# Reading a Minibinder Interface on a Cupin Barrel, One Mutation at a Time

The target is the Cupin 2 conserved barrel domain protein from Dethiosulfovibrio: MKDLFVDYSGVRPRLDNGDMVQKVLARGGKLMLAETAFPKKGAVLPDHSHDHEQVTYMVKGRLLFSVEGVRREIGPGDSVYIPANAVHGARVLEDGTVAVDAFTPQREDFLE

The binder is a 71-residue minibinder, and its starting design reads: QEPSIPIIFYIVLMYPVSKAARRGELTPEVVAKMLAGYSPEQQRQLLEMIRRYLRRRGYREPLRALFGEER

Cupins are named for their small, barrel-shaped fold of beta strands. The stretch of target that matters here combines three surfaces: a greasy patch around Met20, Leu45 and Pro46, a polar loop from His48 to His52, and an acidic C-terminal end that includes Asp109 and Glu112.

In the starting design, the binder's first helix does most of the work. Its Ile7 and Ile11 sit on the greasy patch, joined by Pro3 from the loop before the helix and by Val12. Tyr10 rests on target Leu15. Tyr15 packs along the polar loop and hydrogen-bonds to Asp51, which also forms a salt bridge with Lys19. From the third helix, Arg57 makes a salt bridge with Glu112.

Structures and binding verdicts alike are computed from modelled interfaces; nothing here has been measured. The incumbent is the best design at each point, and every trial starts from it.

## Trial 1: Ser18 to His with Arg57 to His

Introduced into the binder, Ser18 to His plus Arg57 to His gives a predicted affinity that is conserved, so the starting design remains the incumbent. Ser18, on the first helix, only grazes target Asp109, whereas His18 packs against both Glu108 and Asp109. On the third helix, His57 still packs on Glu112 but loses arginine's salt bridge. The likely reading is that this charge pair contributes little, though two simultaneous changes could also be offsetting each other.

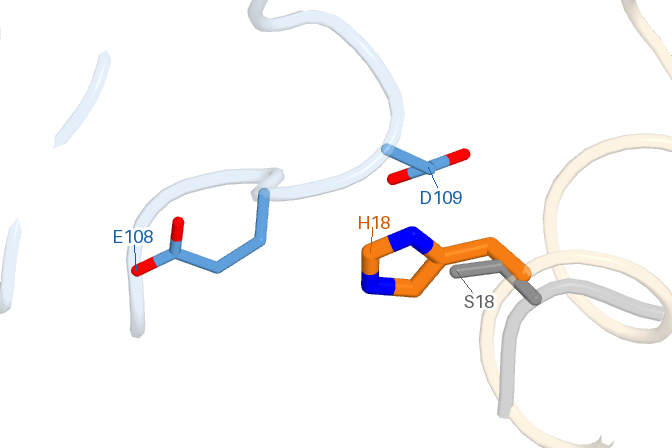
Ser18 to His beside target Glu108 and Asp109, with the old side chain in gray, the new one in orange and the target's residues in blue. The close-ups each come from a single predicted structure, whose polar contacts are dashed; a bond that most other predictions lack is treated as absent in the text.

## Trial 2: Tyr10 to Asp with Arg57 to Asn

Binding of the target after Tyr10 to Asp plus Arg57 to Asn is predicted to improve, and both mutations are carried forward. Tyr10 packs on target Leu15; the smaller Asp10 keeps that contact and adds a hydrogen bond to Asn17. Asn57 still packs on Glu112, without the salt bridge. An acid at position 10 probably suits this polar edge, which also holds the positively charged target Arg14, but the trial cannot say which mutation brings the gain.

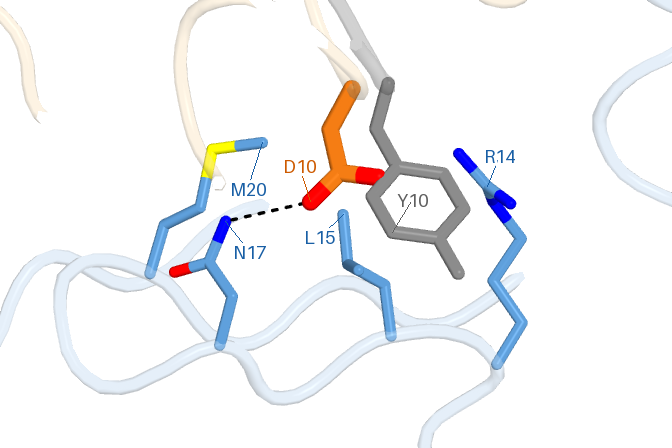
Tyr10 to Asp near target Arg14, Leu15, Asn17 and Met20.

## Trial 3: Ser18 to Leu with Asn57 to Phe

Versus the incumbent, the variant with Ser18 to Leu plus Asn57 to Phe is probably much the weaker binder, and neither mutation is kept. Ser18 hydrogen-bonds to Glu112; Leu18 packs on Asp109 and Glu112 but cannot make that bond. Phe57 packs on Glu112, as Asn57 does. Elsewhere, Ile11 lets go of Leu45, and Met14 loses Asp109 and Phe110. Both mutations set greasy side chains against acids, a poor chemical match that may explain the large drop.

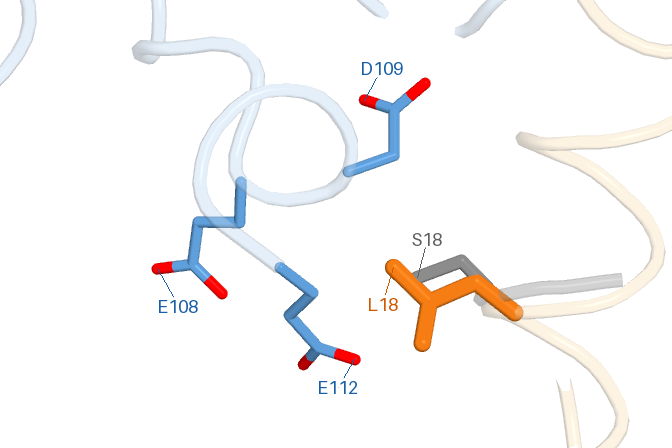
Ser18 to Leu beside target Glu108, Asp109 and Glu112.

## Trial 4: Ile7 to Arg with Ile11 to Ala

The predicted outcome of Ile7 to Arg plus Ile11 to Ala is a destabilized complex with the target, and the incumbent stands. Arg7 gains a salt bridge with Asp19 and a hydrogen bond to the backbone of Val44, but gives up packing on Leu45. Ala11 touches only Pro46, where Ile11 also covers Met20, Leu45 and His48. Alanine is probably too small to fill that space, and the new polar contacts do not make up for the combined change.

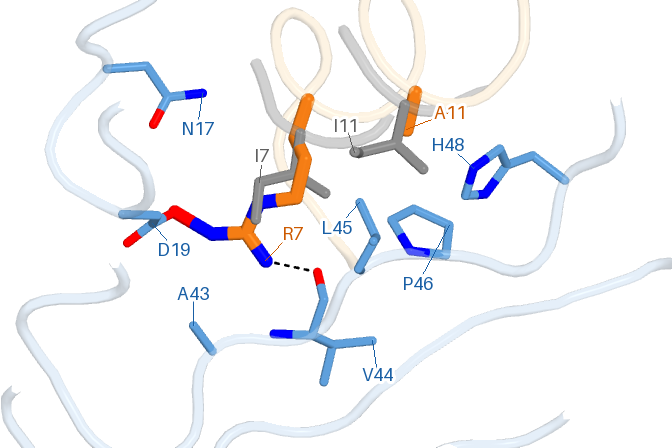
Ile7 to Arg and Ile11 to Ala over target Asn17, Asp19, Ala43, Val44, Leu45, Pro46 and His48.

## Trial 5: Pro3 to Tyr with Tyr59 to Phe

Applied to this binder, Pro3 to Tyr plus Tyr59 to Phe is predicted to be strongly detrimental to binding the target, and both are dropped. Tyr3, in the loop before the first helix, packs on Val44 and Pro46 just as Pro3 does. Tyr59, in a loop near the third helix, packs on and hydrogen-bonds to Glu112; Phe59 hardly meets it. Phenylalanine lacks the hydroxyl needed for that bond, which may be part of the cost. Ser4 also loses its hydrogen bond to Asp19.

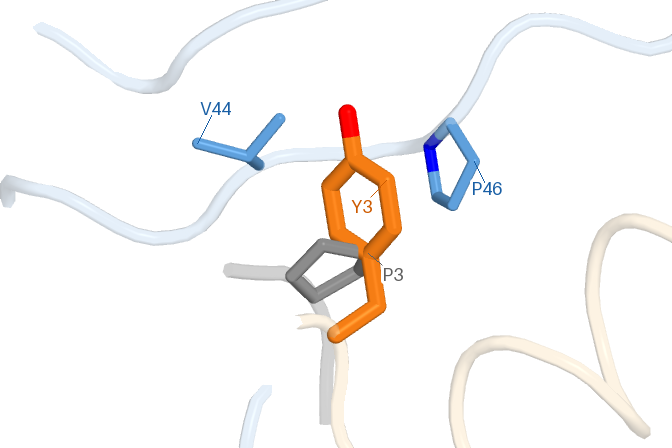
Pro3 to Tyr beside target Val44 and Pro46.

## Trial 6: Pro3 to Ile

Introduced into the binder, Pro3 to Ile gives a predicted affinity that is compromised, so Pro3 stays. Ile3 keeps the same two partners, Val44 and Pro46, so direct contact does not explain the result. Farther along, Ile7 and Ile11 both lose their packing on Leu45. Proline's rigidity may help hold this loop in place, an inference that also fits the tyrosine variant.

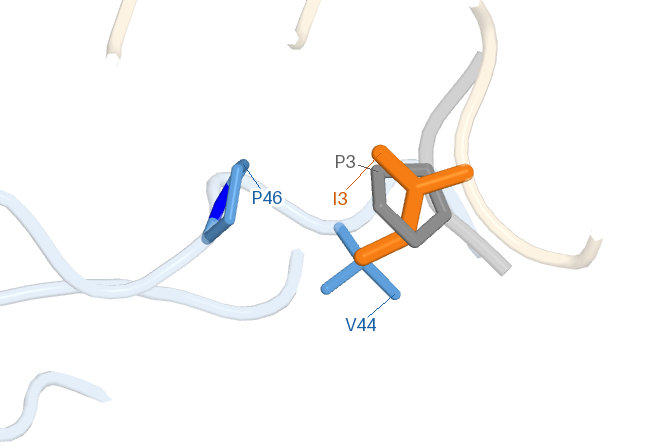
Pro3 to Ile beside target Val44 and Pro46.

## Trial 7: Pro6 to Glu

Binding of the target after Pro6 to Glu is predicted to improve, and the mutation joins the incumbent. Pro6, at the start of the first helix, packs on Asn17, while Glu6 makes only passing contact with it. The neighbours rearrange: Asp10 gains a salt bridge with target Arg14 and Ile7 gains Met20, while Ile7 loses Asp19 and Leu45 and Ser4 loses its bond to Asp19. These mixed changes do not clearly explain the gain.

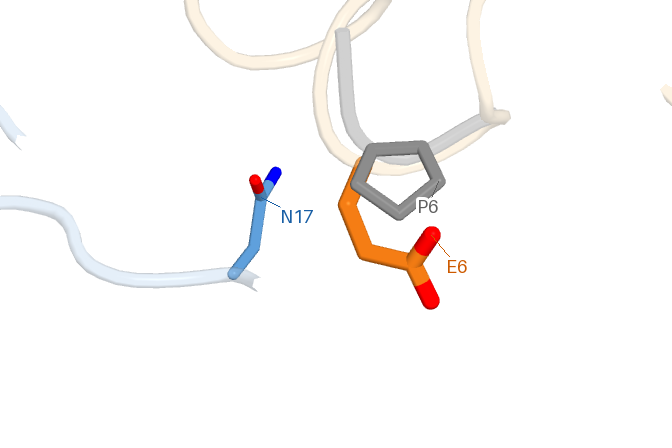
Pro6 to Glu beside target Asn17.

## Trial 8: Pro16 to Phe with Asn57 to Arg

Versus the incumbent, the variant with Pro16 to Phe plus Asn57 to Arg is probably far weaker, and neither mutation is kept. Pro16, on the first helix, has no steady target contact, and Phe16 manages only a slight touch on Ser49. Arg57 packs on Glu112 without forming a salt bridge. Meanwhile, Asp10 loses its salt bridge with target Arg14, Ile11 loses Pro46 and Met14 loses Phe110. A bulky ring at position 16 may disturb the helix's fit, but the trial does not isolate it.

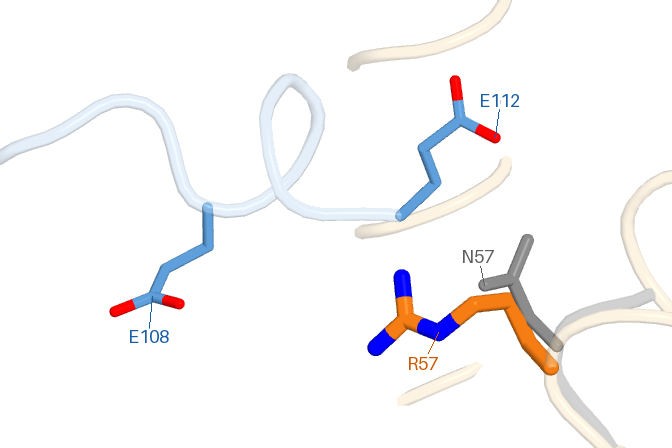
Asn57 to Arg beside target Glu108 and Glu112.

## Trial 9: Ile7 to Gln

The predicted outcome of Ile7 to Gln is a complex with the target that is essentially unchanged, and the incumbent keeps its isoleucine. Ile7 packs on Asn17, Met20 and Pro46. Gln7 instead packs on Asp19 and hydrogen-bonds to Asn17 and to the backbone of Val44. It seems that polar bonds roughly repay the lost greasy packing here.

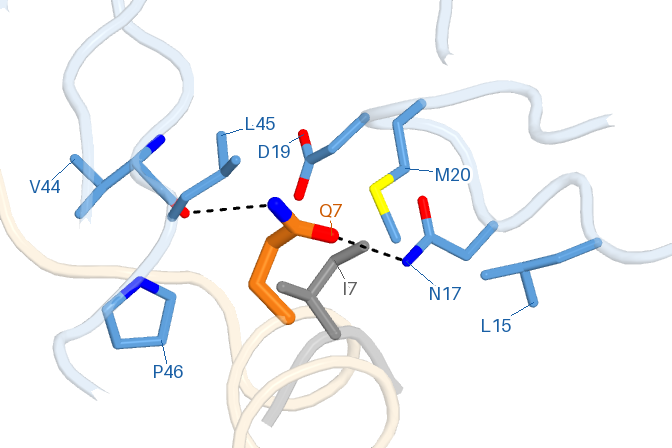
Ile7 to Gln near target Leu15, Asn17, Asp19, Met20, Val44, Leu45 and Pro46.

## Trial 10: Ile7 to Met with Met14 to Gln

Applied to this binder, Ile7 to Met plus Met14 to Gln is predicted to be beneficial for binding the target, and both are carried forward. Met7 packs on Asp19, Met20, Leu45 and Pro46, a broader hold on the greasy patch than Ile7 has. Gln14 trades packing on Asp109 and Phe110 for hydrogen bonds to target Arg14 and to Asp109, including its backbone. Long, flexible methionine probably suits the patch and polar glutamine the charged pair, though their shares cannot be separated.

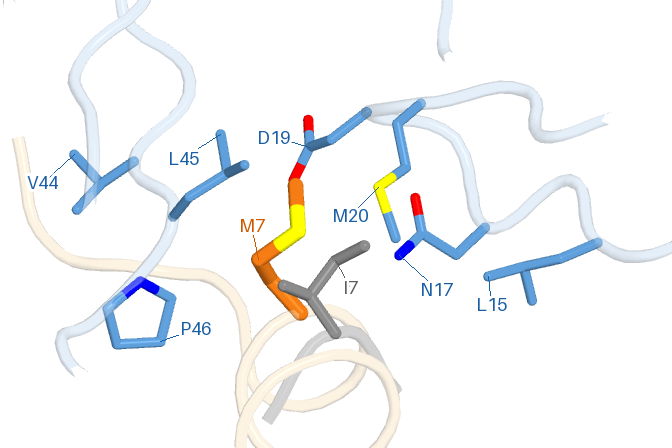
Ile7 to Met near target Leu15, Asn17, Asp19, Met20, Val44, Leu45 and Pro46.

## Trial 11: Gln1 to Asp with Ile11 to Asp

Introduced into the binder, Gln1 to Asp plus Ile11 to Asp gives a predicted affinity that is severely compromised, and both are rejected. Gln1 packs on Gly42, and Ile11 on Met20, Leu45, Pro46 and His48. Neither aspartate keeps a steady target contact. A charged side chain is a poor match for the greasy patch under position 11, which is the likelier source of the loss.

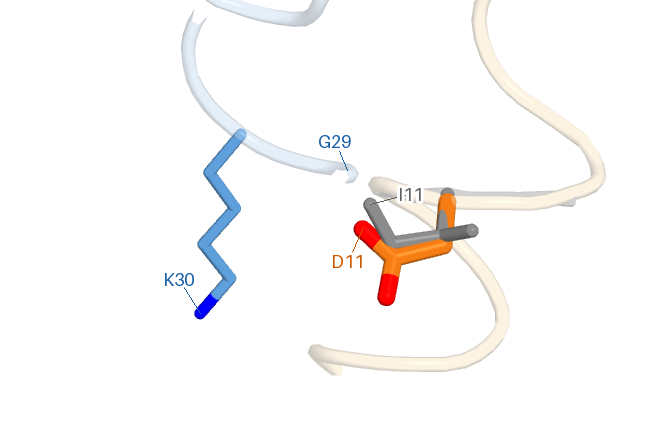
Ile11 to Asp near target Gly29 and Lys30, with the old binder laid onto the new pose.

## Trial 12: Ser18 to His

Binding of the target after Ser18 to His is predicted to remain comparable, so serine stays. Ser18 packs on Asp109 and hydrogen-bonds to Glu112. His18 keeps both contacts and adds packing on Glu108 and Glu112. The extra contact apparently buys little, in keeping with the first histidine trial.

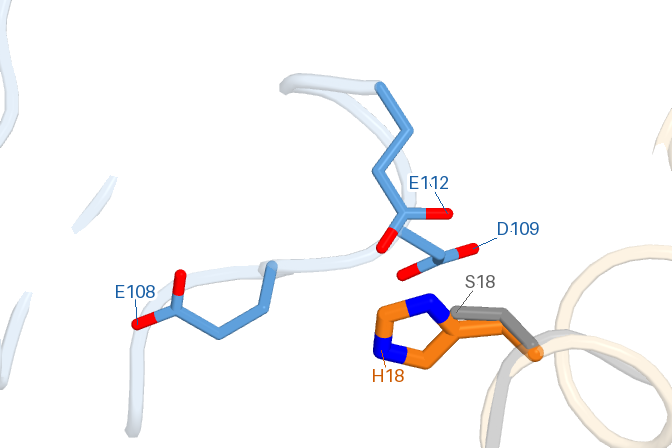
Ser18 to His beside target Glu108, Asp109 and Glu112.

## Trial 13: Gln14 to Tyr with Lys19 to Arg

Versus the incumbent, the variant with Gln14 to Tyr plus Lys19 to Arg is probably an equally good binder, and the incumbent is retained. Tyr14 packs on Asp109 and hydrogen-bonds to Glu112, but gives up glutamine's bonds to target Arg14 and Asp109. Arg19 preserves the salt bridge with Asp51, as expected from its matching charge. Asn57 and Tyr59 both lose Glu112, yet the prediction does not fall.

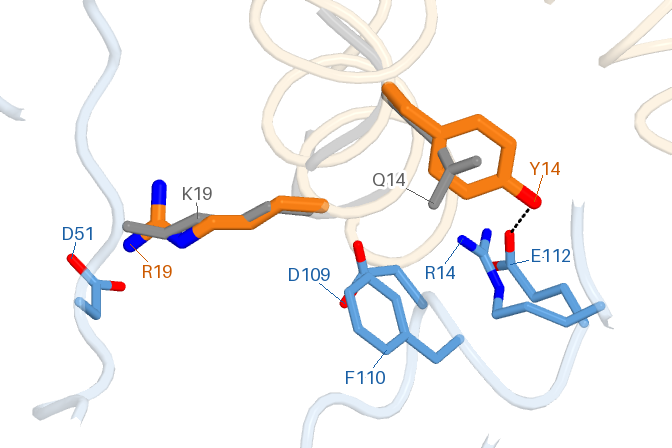
Gln14 to Tyr and Lys19 to Arg near target Arg14, Asp51, Asp109, Phe110 and Glu112.

## Trial 14: Tyr15 to Leu

The predicted outcome of Tyr15 to Leu is a complex with the target left about as stable as before, and tyrosine is kept. Tyr15 packs on His50, His52 and Asp109 and hydrogen-bonds to Asp51. Leu15 keeps all the packing and loses only the bond, which suggests that packing matters more than the hydroxyl here.

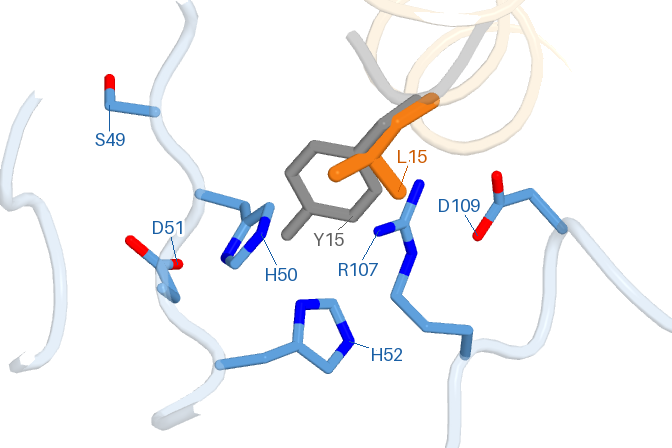
Tyr15 to Leu near target Ser49, His50, Asp51, His52, Arg107 and Asp109.

## Trial 15: Asp10 to Ile with Tyr59 to Gln

Applied to this binder, Asp10 to Ile plus Tyr59 to Gln is predicted to be detrimental to binding the target, and neither is adopted. Ile10 still packs on target Leu15 but cannot hydrogen-bond to Asn17. Gln59 loses both its packing on Glu112 and its hydrogen bond there. Losing polar partners at two sites is a plausible cause, with the shares unknown.

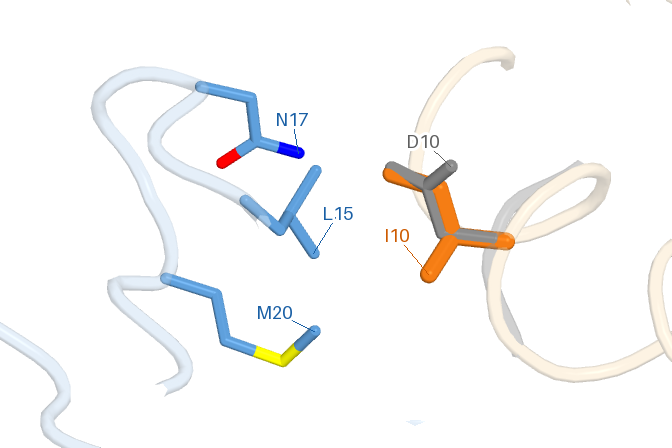
Asp10 to Ile near target Leu15, Asn17 and Met20.

## Trial 16: Glu2 to Val with Asp10 to Val

Introduced into the binder, Glu2 to Val plus Asp10 to Val gives a predicted affinity that is compromised, and the incumbent stands. Position 2, in the leading loop, just brushes Val44 with either residue. Val10 keeps the packing on target Leu15 but loses the hydrogen bond to Asn17. That missing polar contact is the likelier cause, though Glu2 changes too.

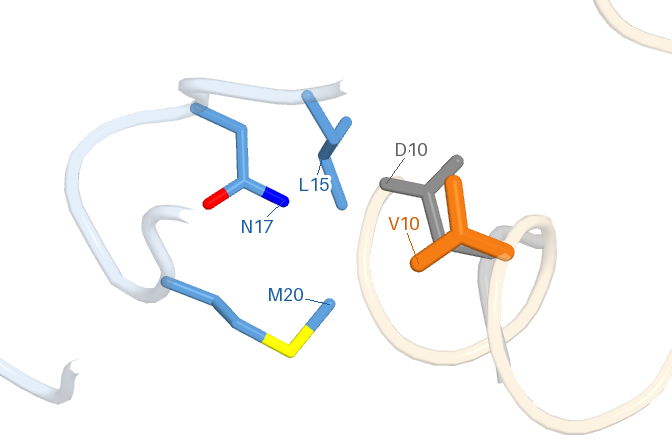
Asp10 to Val near target Leu15, Asn17 and Met20.

## The final design

The overall best is the design from Trial 10, carrying Pro6 to Glu, Ile7 to Met, Tyr10 to Asp, Met14 to Gln and Arg57 to Asn. It is predicted to bind far better than the starting design, through a confidently modelled interface: QEPSIEMIFDIVLQYPVSKAARRGELTPEVVAKMLAGYSPEQQRQLLEMIRRYLRRNGYREPLRALFGEER

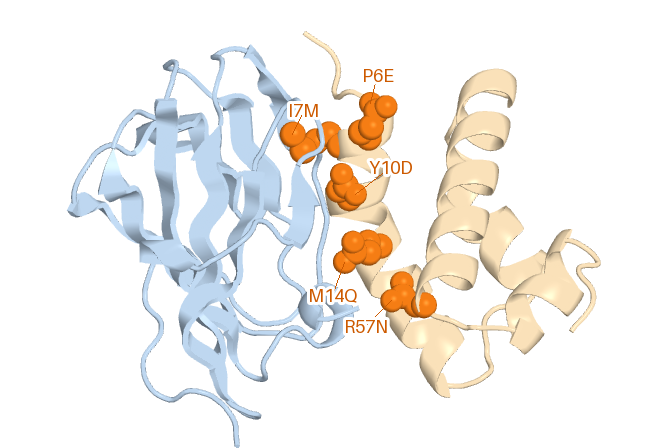
The whole final complex, with the target in pale blue, the binder in pale orange and the side chains that differ from the start as orange spheres.

## What this target wants from a binder

The predictions favor a greasy first-helix face over target Met20, Leu45 and Pro46. Position 11 appears to need a full-sized hydrophobic residue: alanine and aspartate both accompany losses, though never alone. Position 7 is more forgiving; glutamine holds level, and methionine belongs to a winning pair. Proline is the safest choice at position 3, since isoleucine alone is worse.

Around that patch, polarity helps. Aspartate at position 10 reaches Asn17, and both greasy replacements come with losses. Glutamate at position 6 is favored on its own, for reasons the contacts leave open. Position 14 accepts glutamine or, alongside Arg19, tyrosine. A positive charge at position 19 pairs with Asp51, while position 15 needs packing more than a hydroxyl.

Near the acidic end, serine or histidine serves at position 18. Asparagine suits position 57, and tyrosine is the cautious choice at position 59, although losing its contact is not always costly. Avoid greasy side chains facing these acids, charge buried against the Leu45 patch and, more tentatively, bulk at position 16.